A binder for this site on a HIT family protein from Bacillales has several kinds of chemistry to reconcile. An isoleucine-rich strand presents both hydrocarbon and polar backbone, a neighboring helix mixes acidic and nonpolar side chains, and the surrounding loops carry histidines and lysines. Covering the nonpolar surface is favorable in principle, but polar groups stripped of water need new partners.

Target sequence: MQLEKASEKGVPLEGAGIIIPKIHRETIFDVTQEEWVATYDLLQAVKQHLDKLYEPDGYNLGWNCGEVAGQHIPHAHFHVLPRYEDELLAGKGIRYLFKGEQNKRTFRNTHNL

Starting minibinder, 72 residues: MIVEFEVTTSKGKKRKIRVEVDEKQAKLIKALQEYEKKKPGGPQPVILNAGITEEEEDEFLREVLEAIKEDQ

All structures and effects on binding here are computed, and none has been tested by experiment. Each round applies swaps to the parent, the best design so far.

## Round 1: Y35→F/L48→H

Binder Y35, in the first helix, rests on target L42 and A45, while loop residue L48 grazes target G17. In the model, the swaps seem to leave affinity intact, and the parent stays. F35 keeps both contacts, suggesting that the hydroxyl is dispensable. H48 hydrogen-bonds to the target backbone at G15 and G17, perhaps only repaying the cost of shedding water.

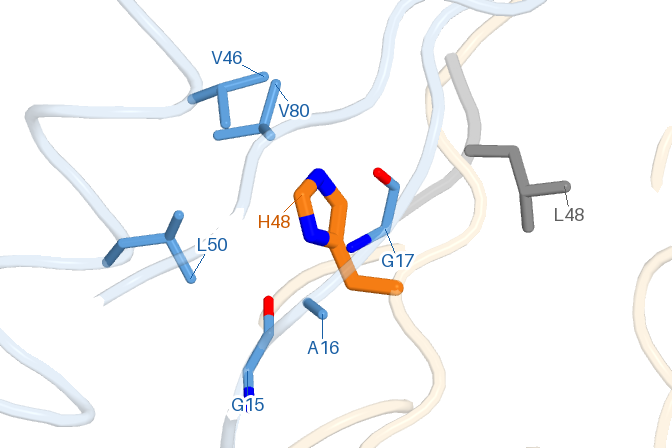
L48→H, with the old side chain gray, the new one orange, and target residues, including G15, A16 and G17, blue. Only one of the repeated predictions is pictured each time, with dashes for its possible hydrogen bonds; the discussion ignores those that don't recur across predictions.

## Round 2: E6→G/P45→I/D58→N

Binder E6 has no steady partner, P45 brushes target L42, and D58 hydrogen-bonds to target H72 and touches I73. Neither parent nor variant is predicted to bind better, so the parent remains. I45 makes a backbone hydrogen bond with target I20, while N58 loses the bond to H72. Gain and loss may cancel.

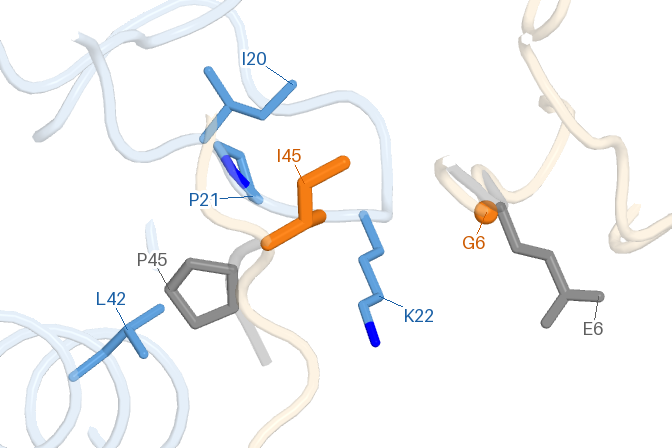
P45→I and E6→G with target I20, P21, K22 and L42.

## Round 3: P45→R/N49→T/E57→K

Binder P45 and N49 lightly touch target L42 and G15 to G17, respectively, and E57 lies against target I18. After these swaps, the binder is expected to bind as before, and none is kept. The pose shifts, with R45 and T49 bonding through their backbones to target I20 and A16. K57 leaves target I18, possibly offsetting those bonds.

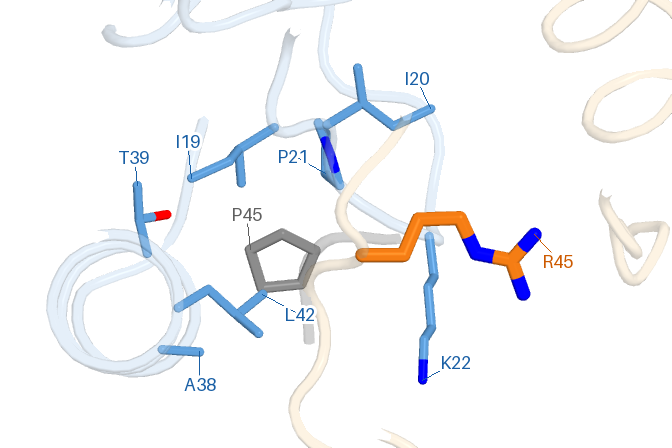
P45→R with target I19 to K22, A38, T39 and L42.

## Round 4: G42→P/P43→A

Where a binder loop enters the third strand, G42 has no stable contact and P43 skims target E35. The predicted outcome is a large gain in binding, and the variant becomes the parent.

The binder settles into a new pose. P42 makes a backbone hydrogen bond with target K22 and lies against E34, E35 and A38 of the target helix. Binder A43 also meets A38, and binder G41 bonds to K22. Proline restricts backbone rotation, so moving it plausibly reshapes the loop to fit, although this round cannot separate the two swaps.

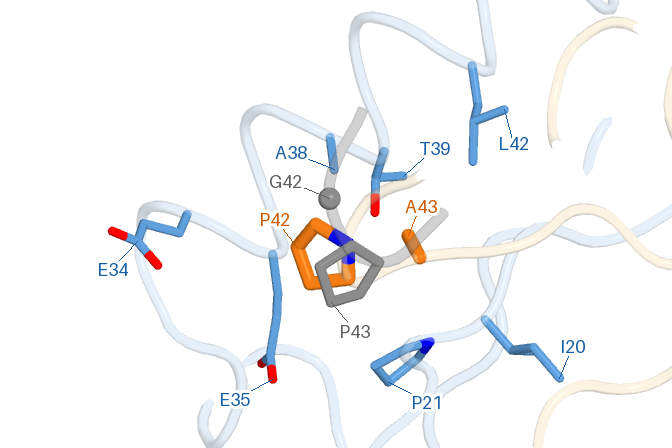
G42→P and P43→A with target E34, E35, A38 and their neighbors.

## Round 5: E20→Q/V64→A

Binder E20, in the second strand, has no lasting target contact, and V64, in the second helix, just reaches target I20. The swaps seem to diminish predicted affinity and are dropped. Neither new residue engages the target, and binder L65 loses target I73, though other contacts form. The cause is unclear.

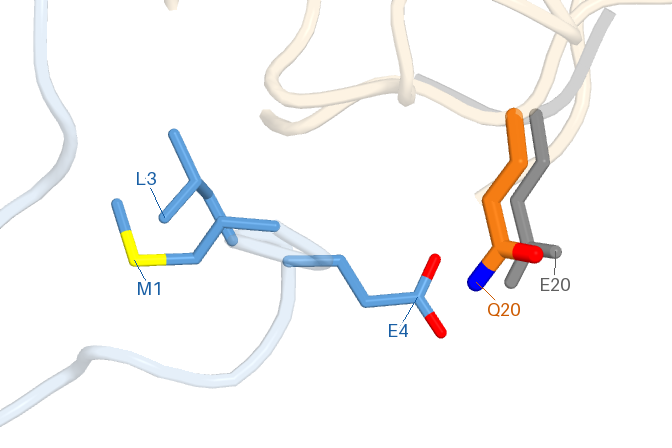
E20→Q with target M1, L3 and E4.

## Round 6: E20→K/V46→I/A67→I

Only binder V46, in the third strand, touches the target, pairing backbones with I18 and covering I18 and I20. Of parent and variant, the better predicted binder is the variant, and all three swaps carry forward. I46 keeps those contacts, K20 and I67 make none, and binder L61 gains target I18. Fuller nonpolar packing may help, but no single swap can be credited.

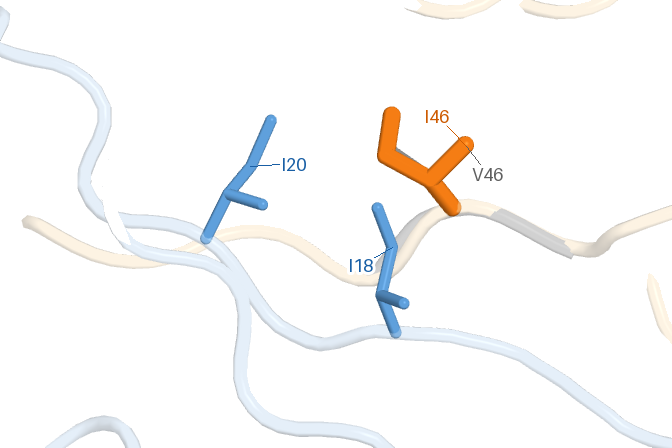
V46→I with target I18 and I20.

## Round 7: L61→Q/I68→N

On the binder's second helix, L61 contacts target I18 and I73, and I68 contacts target I20 and H75. After the swaps, the binder is predicted to bind far more loosely, and the parent stands. Q61 only grazes I73, N68 disengages, and binder L65 and K69 lose target H24. Polar amides probably cannot replace hydrocarbon against this largely nonpolar surface.

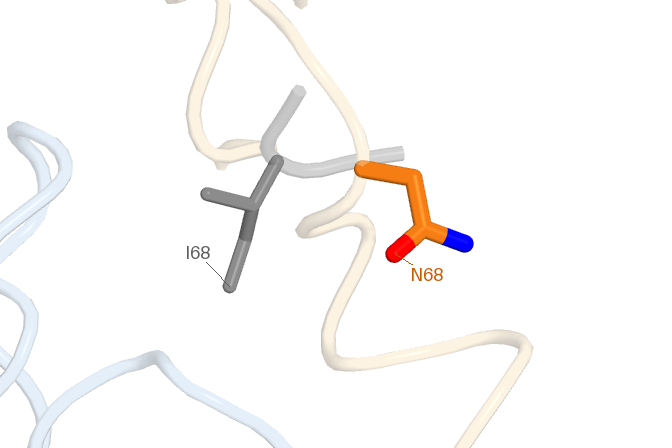
I68→N, with no target residue close enough to draw.

## Round 8: Q44→D/E54→Y

Binder Q44 pairs backbones with target I20 and leans on I20 and K22, while E54 brushes target H72. The computed outcome is a loss of binding, so both swaps are discarded. D44 keeps the backbone bond and forms a salt bridge with K22 but stops covering I20, and Y54 finds no partner. An exposed ion pair may be poor compensation for lost packing.

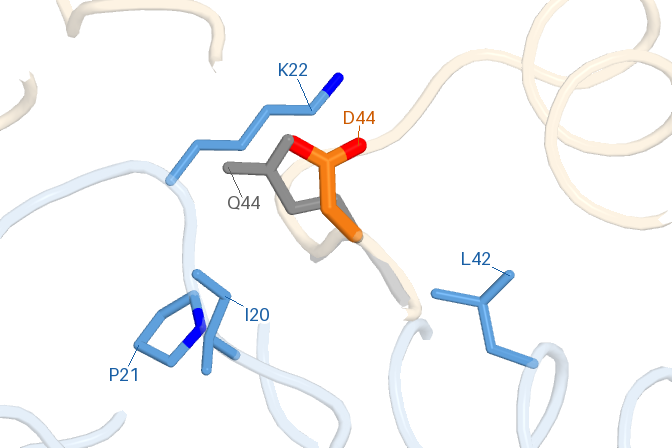
Q44→D with target I20, P21, K22 and L42.

## Round 9: F5→Q/I52→A/F60→Q

Binder F5, in the first strand, and F60, in the second helix, have no steady target contact, and loop residue I52 grazes target K5. The swaps seem to enhance modeled affinity, giving a new parent. None of the new residues touches the target, but binder K24 gains target L53 and binder L61 gains target H77, while some other contacts lapse. The benefit is presumably indirect.

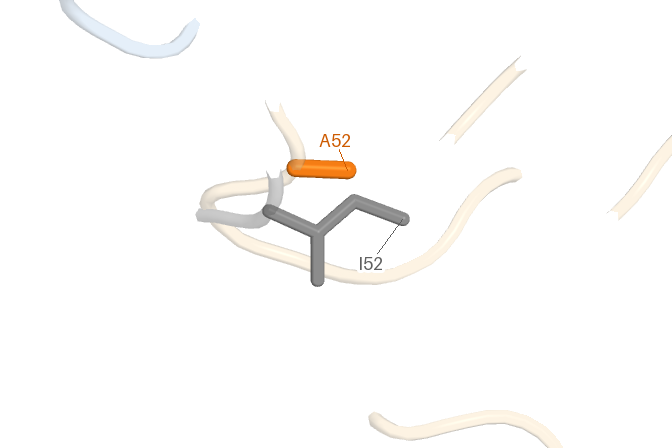
I52→A, with no target residue within drawing range.

## Round 10: P42→G/I46→V

These swaps restore two starting residues. Binder P42 lies on target E34, E35 and A38, and I46 on target I18 and I20. Neither design emerges as the better predicted binder, and the parent is retained. G42 loses the helix contacts but keeps the backbone bond to target K22, and binder V46 does what I46 did. Backbone pairing may matter more here than either side chain.

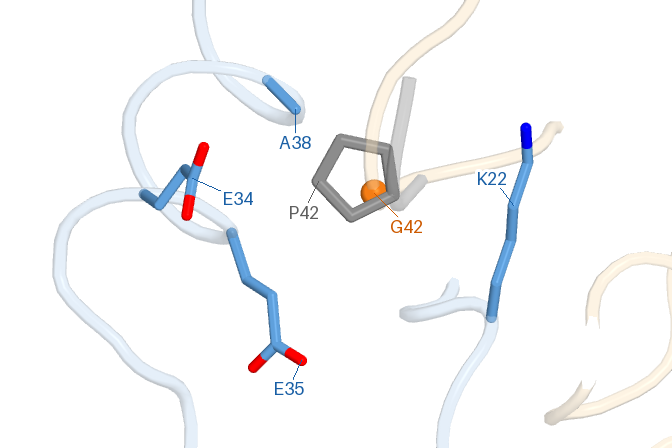
P42→G with target K22, E34, E35 and A38.

## Round 11: L32→M/A43→P/L61→F

Binder L32 touches target V46, A43 touches target A38, and L61 sits among target I18, I73 and H77. With these swaps, the binder is expected to hold much as before, so the parent stays. M32 moves to target H49, P43 adds target T39 and L42, and F61 adds target I20 and H75. Leucine may already cover enough surface, and proline's return suggests that its removal alone does not explain round 4.

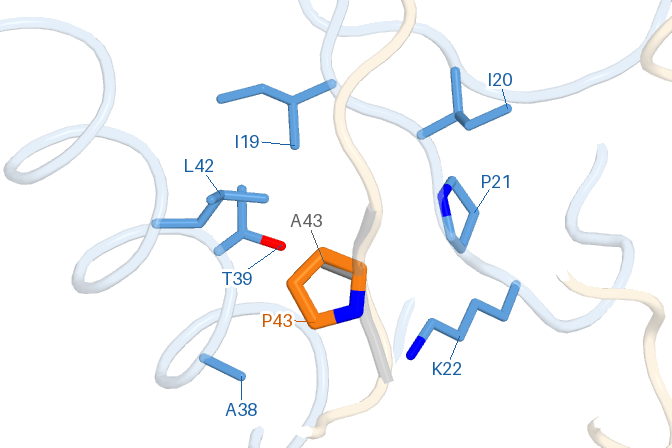
A43→P with target I19 to K22, A38, T39 and L42.

## Round 12: L48→S/D58→H

Binder L48 rests on target G17 and I18, and D58 hydrogen-bonds to target H72. The modeled outcome is no real change in binding, and neither swap is adopted. S48 loses contact, while H58 lies against target H72 and I73 without the hydrogen bond. Neither original interaction appears essential.

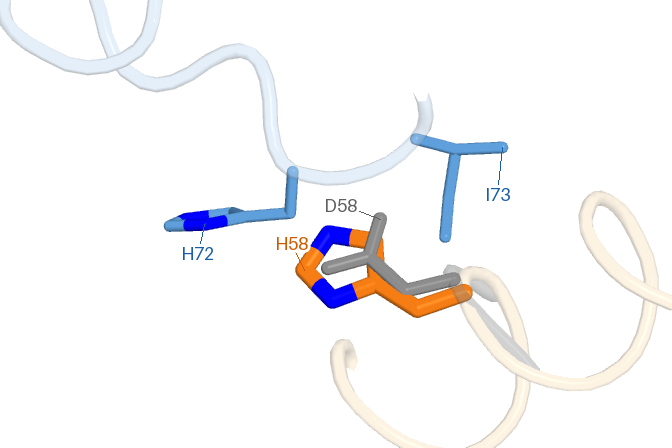
D58→H with target H72 and I73.

## Round 13: Y35→G/P42→A/I46→L

Binder Y35 covers target L42 and A45, P42 meets target E34, E35 and A38, and I46 spans target I18 and I20. The swaps appear to leave predicted affinity intact, and the parent continues. G35 makes no contact, A42 loses A38, and L46 loses I20. The backbone bonds to target K22 and I18 survive, which may explain the tolerance.

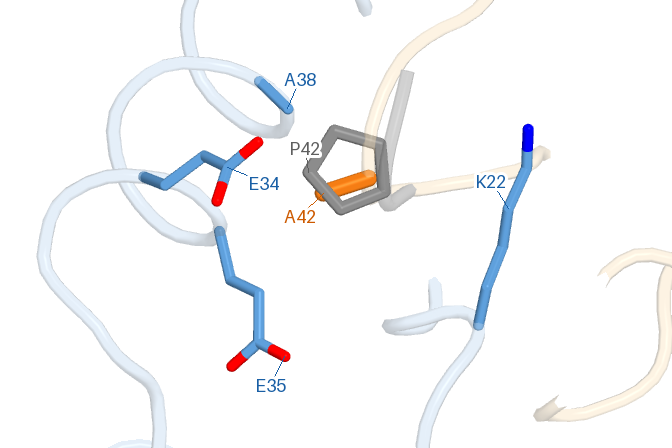
P42→A with target K22, E34, E35 and A38.

## Round 14: L32→I/L48→I/R62→S

Binder L32 contacts target V46, L48 contacts target G17 and I18, and R62 lies along target I73. Of the two designs, the parent is predicted to bind better and is kept. I32 holds its contact, but I48 and S62 only skim the target, and binder E36 loses its salt bridge to target K22. Since serine is tolerated at binder position 48, the other changes are likelier causes, perhaps including a β-branched side chain in the first helix.

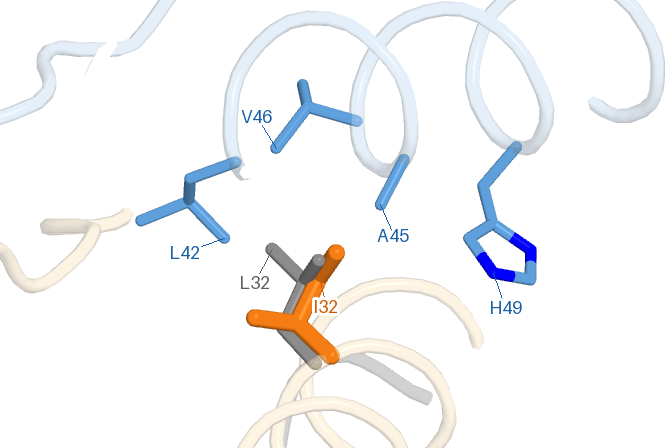
L32→I with target L42, A45, V46 and H49.

## Round 15: D58→H/L61→I/I68→T

Along the binder's second helix, D58 bonds to target H72, L61 meets target I18, I73 and H77, and I68 meets target H24 and H75. After the swaps, the model predicts looser binding, so they are set aside. H58 touches only H72, I61 keeps leucine's partners, and T68 makes only glancing contacts. Given the tolerance of H58 in round 12, lost bulk at 68 or altered shape at 61 is the likelier reason.

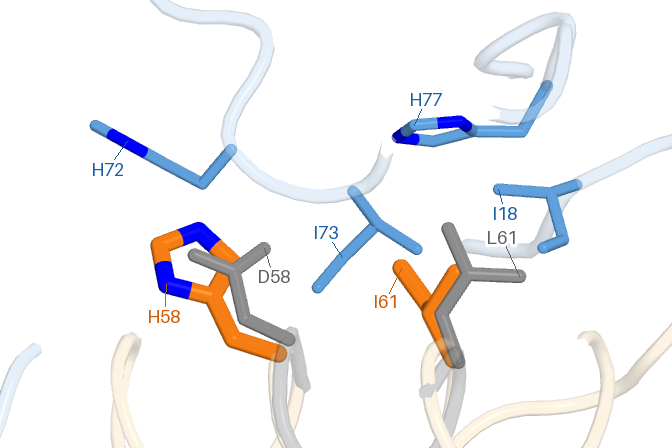
L61→I and D58→H with target I18, H72, I73 and H77.

## Round 16: A43→Q/V64→I

Binder A43 touches target A38, and V64 brushes target I20. The predicted result is essentially unchanged binding, and the parent remains. Q43 reaches target I19 and P21 and hydrogen-bonds to target T39 and the E35 backbone, while I64 stays marginal. The binder's first helix loses contacts with target H49 and L53, possibly cancelling the gain.

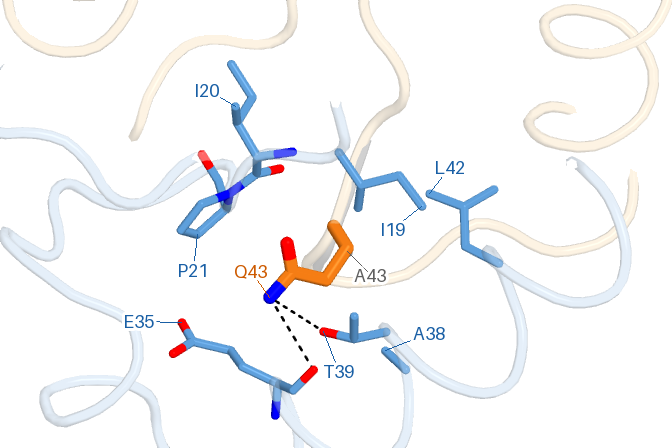
A43→Q with target residues including I19, P21, E35, A38 and T39.

## Round 17: E36→D/L48→E/L61→Y

Binder E36 forms a salt bridge with target K22, L48 covers target G17 and I18, and L61 contacts target I18, I73 and H77. The swaps seem to diminish computed affinity and are not kept. D36 and Y61 retain their predecessors' partners, while E48 shifts to target A16. The contacts do not settle the cause, but a carboxylate or hydroxyl near nonpolar surface may be costly to desolvate.

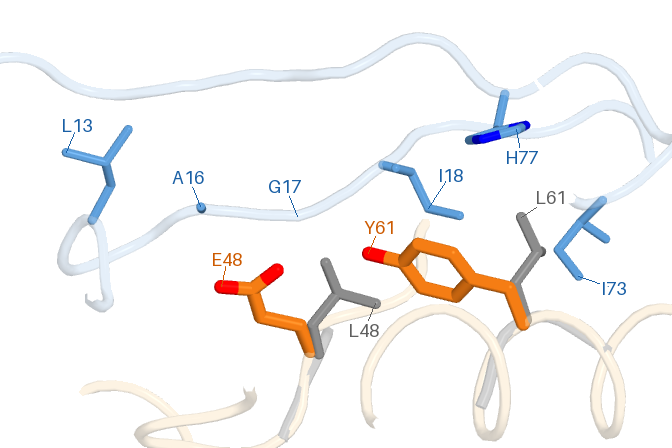
L61→Y and L48→E with target residues including A16, G17, I18, I73 and H77.

## What the target favors

The best design is the round 9 variant, which combines the swaps of rounds 4, 6 and 9 and is predicted to bind far better than the start.

Final sequence: MIVEQEVTTSKGKKRKIRVKVDEKQAKLIKALQEYEKKKPGPAQPIILNAGATEEEEDEQLREVLEIIKEDQ

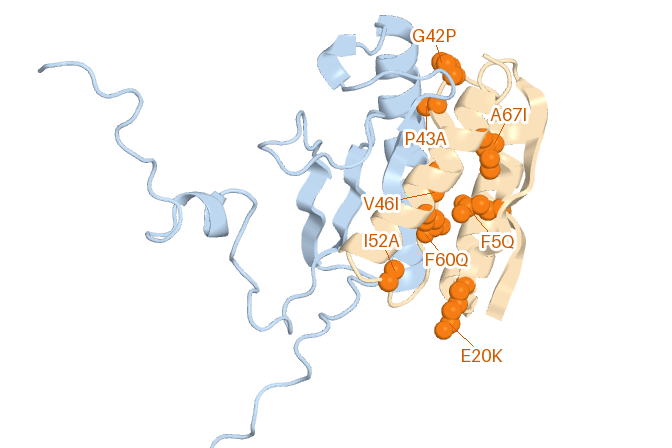
The final complex, with the target pale blue, the binder pale orange, and side chains that differ from the start as orange spheres.

The predictions favor a binder whose backbone at positions 42, 44 and 46 pairs with target K22, I20 and I18. Side chains at 42 and 43 can vary, 46 accepts valine, isoleucine or leucine, and glutamine appears preferable to aspartate at 44.

On the binder's second helix, they favor substantial nonpolar side chains at 61, 65 and 68, facing the target's isoleucines and histidines, with leucine or phenylalanine at 61. On the first helix, binder K24, L28 and L32 cover the target helix between V46 and Y54, while E36 and K39 pair with target K22 and D41, though none is tested alone.

The clearest thing to avoid is making binder positions 61 and 68 polar together. Shortening 62 or 64 also accompanies predicted losses, and added hydrogen bonds or salt bridges bring no predicted gain where existing packing is given up.